Substitutions in a nanobody against a Deinococcus DUF2384 protein

The target is a DUF2384 domain-containing protein from Deinococcus, possibly a single domain of it: MNAHAHSQQPQAPRADLARILETEDYSLENIEAVALSLGGRQGADHFLNKRFPELGGRTPEEAVNDGDGEGVMYFLLRF

The starting nanobody, numbered sequentially like the target, is: QVQLQESGGGLVQPGGSLRLSCAASGTLSDLLALGWYRQAPGKERELVASILSSGLTEYAESVEGRFTISRDNVKNTLYLQMNSLKPEDTAMYYCRDILRNSWGQGTQVTVSS

Predicted starting complex, target first:
Amino acid sequence: MNAHAHSQQPQAPRADLARILETEDYSLENIEAVALSLGGRQGADHFLNKRFPELGGRTPEEAVNDGDGEGVMYFLLRF
Amino acid sequence: QVQLQESGGGLVQPGGSLRLSCAASGTLSDLLALGWYRQAPGKERELVASILSSGLTEYAESVEGRFTISRDNVKNTLYLQMNSLKPEDTAMYYCRDILRNSWGQGTQVTVSS
Repeated sequence: MNAHAHSQQPQAPRADLARILETEDYSLENIEAVALSLGGRQGADHFLNKRFPELGGRTPEEAVNDGDGEGVMYFLLRF
Repeated sequence: QVQLQESGGGLVQPGGSLRLSCAASGTLSDLLALGWYRQAPGKERELVASILSSGLTEYAESVEGRFTISRDNVKNTLYLQMNSLKPEDTAMYYCRDILRNSWGQGTQVTVSS
């Protein structure tokens, strides 16, 4: 998967995942950004729309809304 | 908490090569996001390269094509292979466990004729 330019102008840094992870901001927006980099649009959609036993039967969005965004990010990174 | 120790820095001529090593006291395979950073005199510390547990790597634009980050889980060591070195690569280089915000003490790289 080729995840090039990020939204910032004029030229985004090539190390966008590391910058996201440095923030420790485990919002759904950041989780999606990491998922896109790991598996593209299709892989990210699959991850975000699925219920996982590891998340207590929740989707990533449900788990984030419950305050468990860190757990979602760590789970995603172990794929 | 993992302790990190860099080595492999030194003085090298422009166009030369160095390989930096970062030894981890814990199991490196349990670390989900690792990176090399550098800080030149009078500048802010900047990310050079990162590697995720998946093997996915990212590089700063200034080093793309010249530097390679890698990890050896058997030796419990993170590496940075630096080729085609330039004077502007002169800096203190640090390894980091990004998610736990744990840093090594650094190793100096000086590129000078």

All structures and outcomes here come from computational prediction, and none has been measured.

The first trial is L56T+R100N, and predicted binding is greatly reduced. In the starting design, CDR2 residue L56 rests against target L17 and S37, while R100 in CDR3 has no stable partner. The variant cannot be placed reliably on the target. A smaller, more polar threonine may cover L17 poorly, though the two effects cannot be separated.

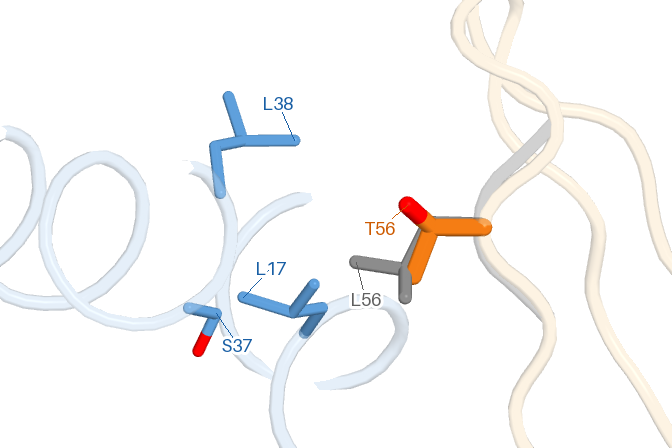
L56T is overlaid on the earlier pose near target L17, S37 and L38, with the old side chain gray, the new one orange and target residues blue. These views use one predicted model apiece and draw its polar contacts as dashes; the text follows the consensus of the predictions, so the two can differ.

L56V+I98M also scores far below the starting design in the prediction. I98, in CDR3, originally lies against target L21 and E22, and the variant has no dependable pose. Both replacements are hydrophobic, so hydrophobicity alone seems insufficient at one or both sites.

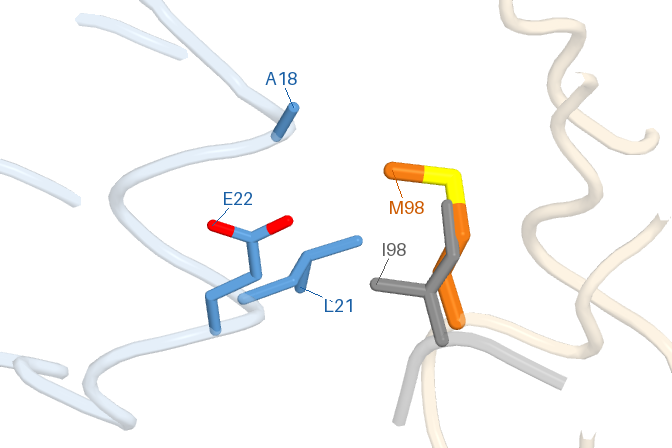
I98M is shown with target A18, L21 and E22.

S54V+L99R is predicted to diminish binding sharply. Before the change, CDR2 residue S54 grazes target L38 and F79, and CDR3 residue L99 sits against target L21 and Y74. No convincing complex emerges. Placing a charge on that largely nonpolar surface is a plausible cost, but valine may contribute.

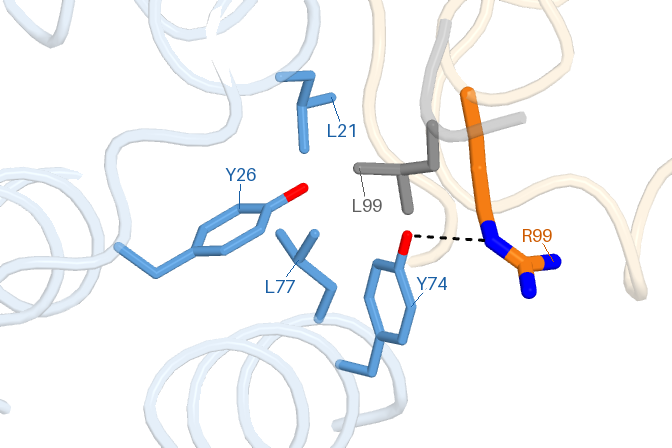
L99R is shown with target L21, Y26, Y74 and L77.

With S54P, predicted binding is essentially unchanged. Proline meets target L38 and F79 more fully than serine does, and binder L52 gains contact with target L21, but framework residue L47 loses target A18. These changes may offset each other, and the starting design remains the parent sequence.

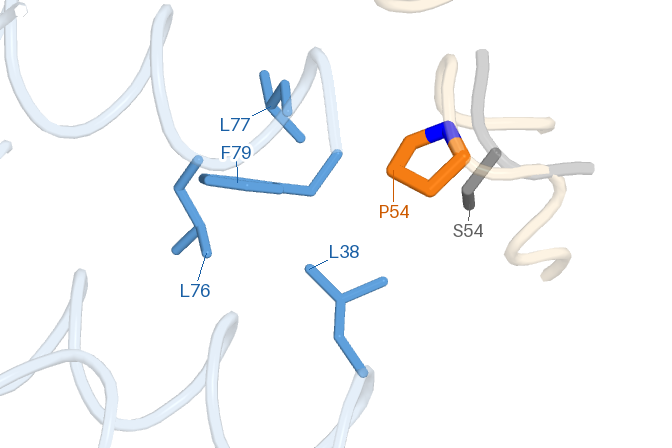
S54P is shown with target L38, L76, L77 and F79.

L99W comes out ahead in the prediction. Tryptophan keeps the leucine's contacts with target L21 and Y74 and extends to Y26, E70, M73 and L77. Its broad ring probably fills a mostly hydrophobic patch that leucine covers only in part. Binder D30 also gains a salt bridge to target R78, while I98 loses contact with target E22. L99W enters the parent sequence.

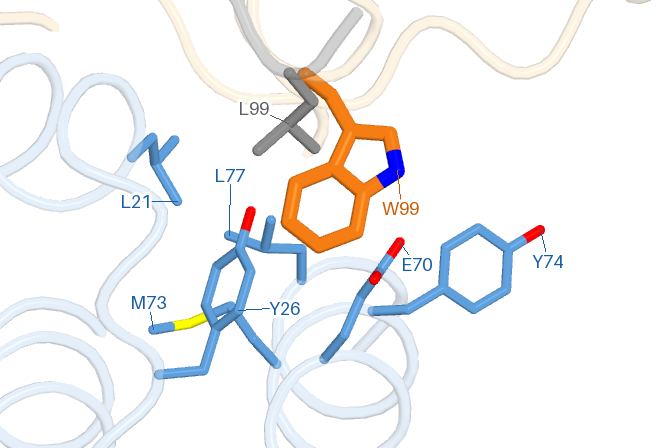
L99W is shown with target L21, Y26, E70, M73, Y74 and L77.

For L52K+L56N, predicted binding falls steeply. In the parent sequence these CDR2 leucines cover target L77 (from position 52) and L17 and S37 (from 56). The variant's placement is uncertain. Lysine and asparagine favor water, so burying them against target leucines is probably costly.

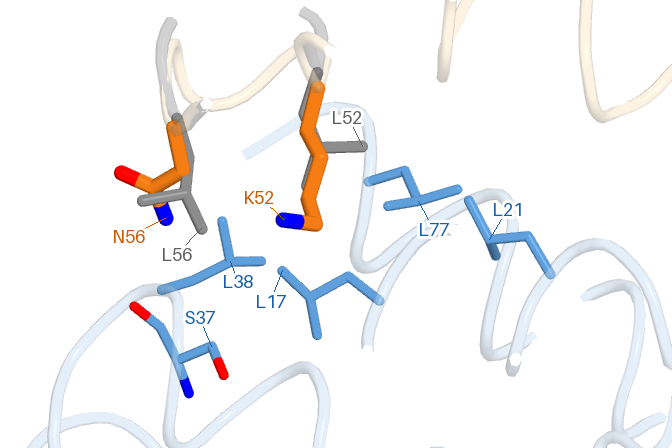
L52K+L56N is overlaid on the earlier pose near target L17, L21, S37, L38 and L77.

L28T+Y59I outperforms the parent sequence in silico. Position 28, in CDR1, has no persistent target contact as either residue. Y59, in CDR2, brushes target R14, and isoleucine gives up even that. The contacts do not explain the gain, and neither substitution can be credited alone. Both are carried forward.

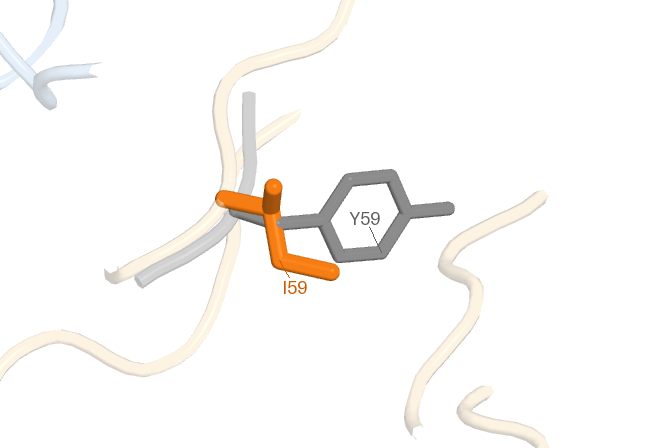
Y59I is shown with no target residue near enough to draw.

D30Q is predicted to diminish binding severely. The CDR1 aspartate lies against target Y74, hydrogen-bonds to it and forms a salt bridge with R78. Neutral, longer glutamine cannot supply that ion pair, and the variant has no reliable pose. This single substitution suggests that the charge or fit of D30 matters greatly.

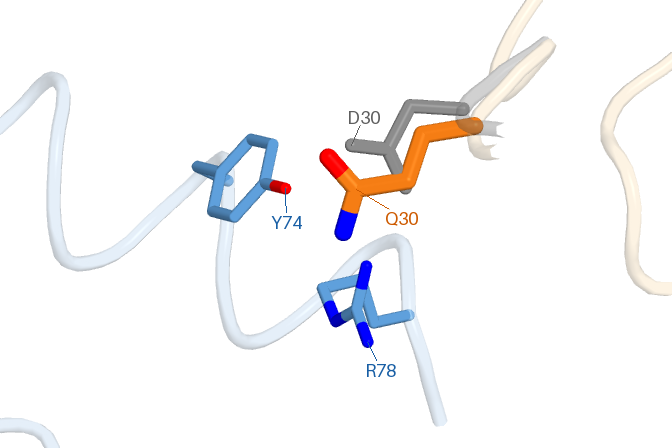
D30Q is overlaid on the earlier pose near target Y74 and R78.

With S50I+S53R, both in CDR2, predicted binding is improved. Isoleucine turns a glancing contact with target A18 into proper packing. At 53, the serine's hydrogen bond to the backbone of target L77 gives way to an arginine that bonds to the backbone of R78 and lies against that residue. Binder L32 picks up contact with R78 too, while framework Y37 stops packing against target E22. The added contacts apparently outweigh having two positive charges close together. The pair joins the parent sequence, with the credit undivided.

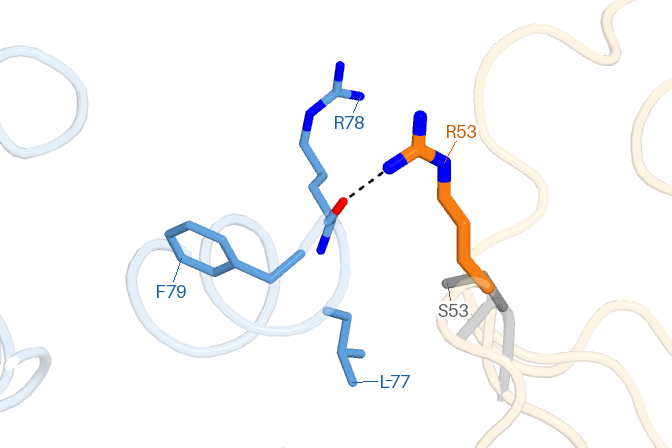
S53R is shown with target L77, R78 and F79.

L52Y+R53Y underperforms by a wide margin in silico. L52 bridges target L17 and L77, whereas tyrosine keeps only L17. Y53 still lies against target R78 but lacks the arginine's backbone hydrogen bond. Binder S29 gains a backbone hydrogen bond to R78, and L56 loses target L17. The rings may disturb how CDR2 seats on the target's leucines.

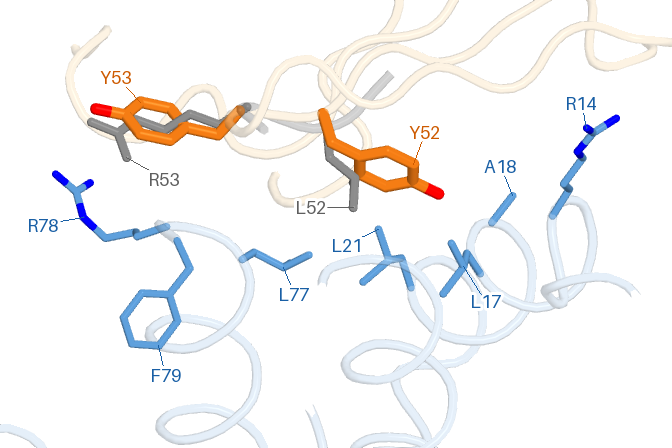
L52Y+R53Y is shown with target R14, L17, A18, L21, L77, R78 and F79.

R53L+E58K comes out behind in the prediction. L53 only skims target L77 and R78. In the parent sequence, CDR2 residue E58 lies against target L17 and hydrogen-bonds to the backbone of L17 and A18, whereas lysine merely grazes A15. Again binder S29 gains its bond to R78 and L56 loses L17. The pair removes like-charge neighbors at target R78 and D16, but the lost hydrogen bonds and packing seem to matter more.

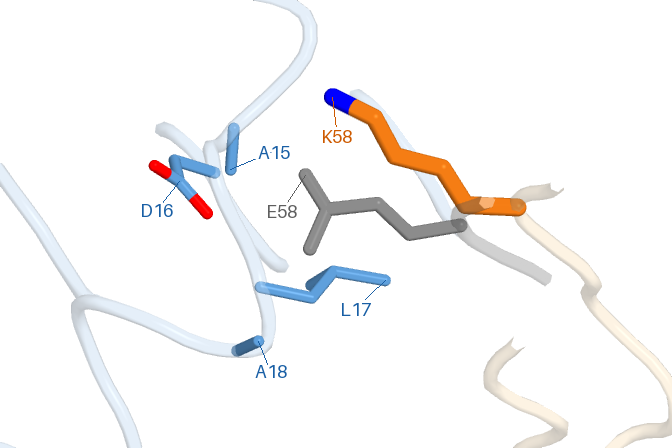
E58K is shown with target A15, D16, L17 and A18.

L32M scores far below the parent sequence in the prediction. This CDR1 position touches target Y74, L77 and R78 as either residue, so the contacts do not account for the drop. Branched leucine may simply fit better than the more flexible methionine.

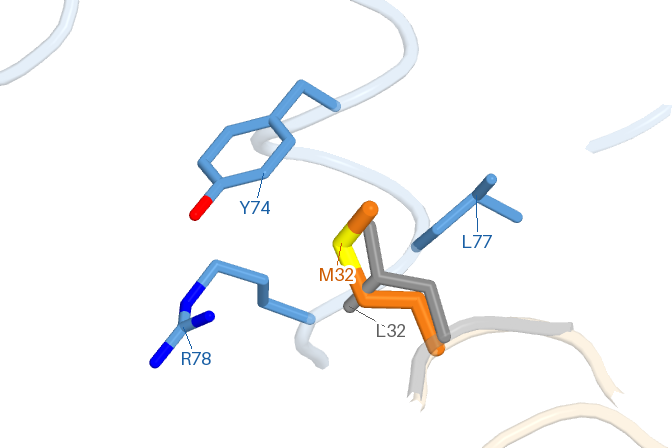
L32M is shown with target Y74, L77 and R78.

Under L52M+E58H, predicted binding is heavily reduced. No trustworthy pose remains to compare with the parent sequence, where L52 spans target L17 and L77 and E58 holds the backbone of L17 and A18. Histidine is probably a poor stand-in for the carboxylate, although methionine may also fit badly.

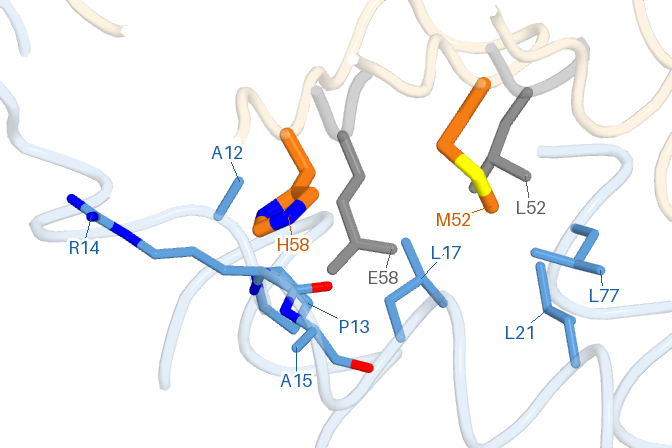
L52M+E58H is shown with target A12, P13, R14, A15, L17, L21 and L77.

S54L+E58Y comes out far behind in the prediction. Leucine firms up the light contact with target L38 and F79, and binder I50 gains target L21. Tyrosine lies against target R14 and A18 but makes neither of the glutamate's backbone hydrogen bonds. The extra packing apparently cannot replace them, though L54 could carry its own cost.

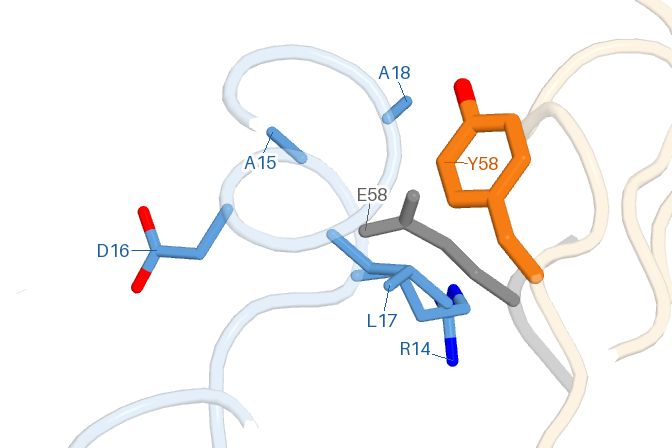
E58Y is shown with target R14, A15, D16, L17 and A18.

L34M+R53A underperforms the parent sequence in silico. Position 34, in CDR1, has no lasting target contact before or after. Alanine gives up the hydrogen bond and packing with target R78 and only brushes L77. That loss is the visible explanation, but M34 could have an effect within the nanobody.

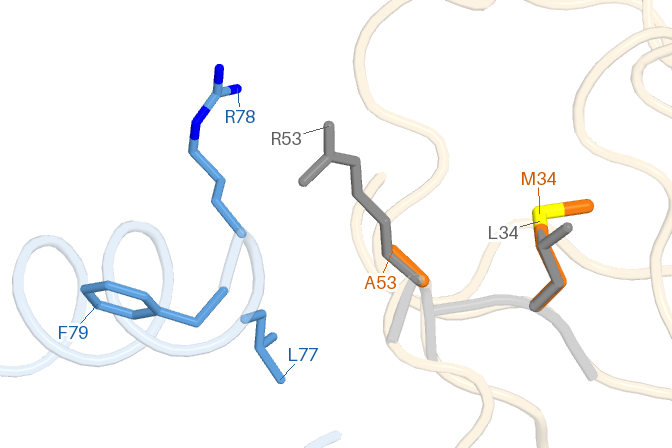
L34M+R53A is shown with target L77, R78 and F79.

I50L+L56I leaves predicted binding about the same. L50 keeps target A18 and adds L17, while I56 has only a loose hold on target L17, S37 and L38, all of which L56 covers. Binder Y37 regains packing with target E22. Gains and losses may cancel, and the parent sequence stays as it is.

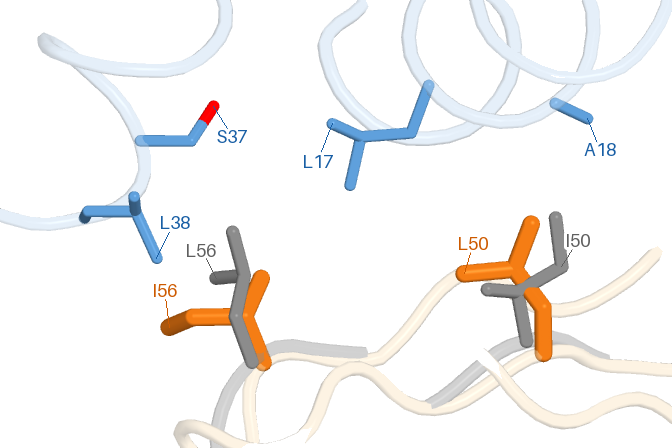
I50L+L56I is shown with target L17, A18, S37 and L38.

D30E+S54D is predicted to diminish binding substantially. E30 retains the aspartate's interactions with target Y74 and R78, and binder I50 gains target L17. D54 presses against target L38 and loses the serine's slight contact with F79. A carboxylate beside a leucine may be unfavorable, or the longer E30 may be strained, and the contacts do not settle which.

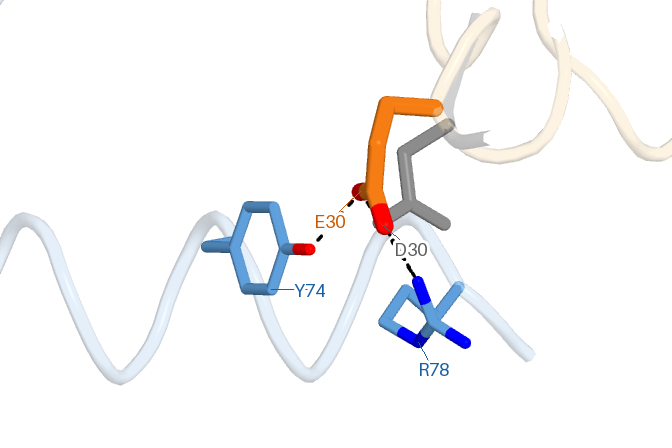
D30E is shown with target Y74 and R78.

I50Y+E58V scores far below the parent sequence in the prediction. Tyrosine keeps target A18, adds L17 and hydrogen-bonds to its backbone, but valine has none of the glutamate's contacts. The nanobody shifts, so that Y37 loses its hydrogen bond to target E22, L52 leaves target L77 and L56 leaves L17. Added bulk at 50, the missing anchor at 58, or both could cause the movement.

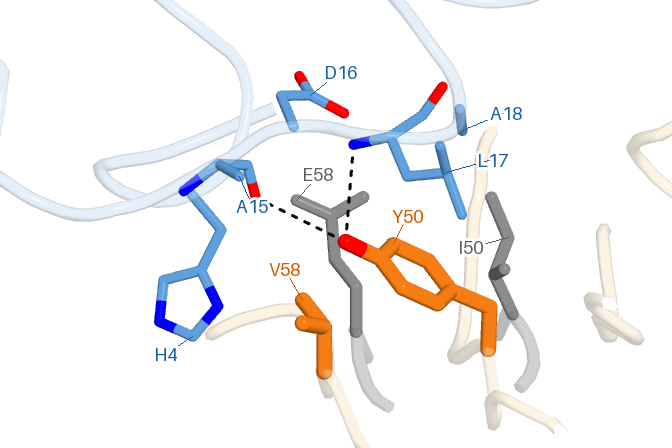
I50Y+E58V is shown with target H4, A15, D16, L17 and A18.

The best design overall carries L28T+S50I+S53R+Y59I+L99W. It scores far above the starting design in the prediction, and its interface is modelled with confidence.

Its sequence is: QVQLQESGGGLVQPGGSLRLSCAASGTTSDLLALGWYRQAPGKERELVAIILRSGLTEIAESVEGRFTISRDNVKNTLYLQMNSLKPEDTAMYYCRDIWRNSWGQGTQVTVSS

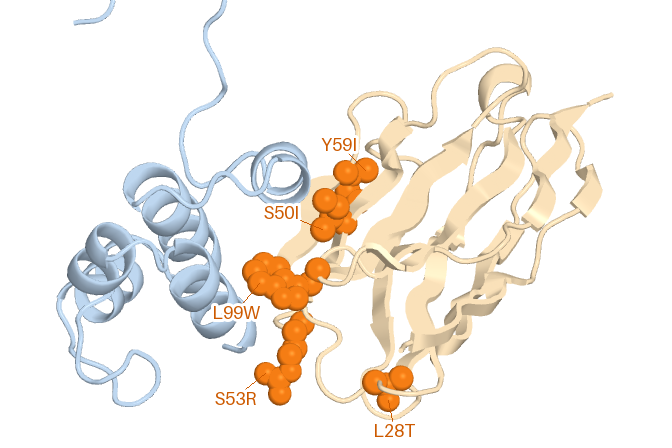
The final complex has the target in pale blue and the binder in pale orange, with side chains that differ from the start as orange spheres.

The predictions favor a binder that covers the target's hydrophobic helical surface and secures it with polar contacts. That means a large aromatic, tryptophan, at 99 for the patch around target L21, M73, Y74 and L77, and leucine at 32 against Y74, L77 and R78. Aliphatic side chains at 50, 52, 56 and 98 cover target L17, A18, L21, L38 and L77. The favored polar residues are D30 for target Y74 and R78, R53 for the R78 backbone, and E58 for the backbone of L17 and A18. Y37 and R96, never varied here, hold target E22.

The predictions disfavor D30Q and L32M even on their own. Evidence from paired substitutions also argues against replacing E58 or R53, putting polar or charged residues at 52, 56 or 99, and adding aromatic bulk at 50 or 52. Position 54 tolerates proline, but its extra contact brings no predicted gain.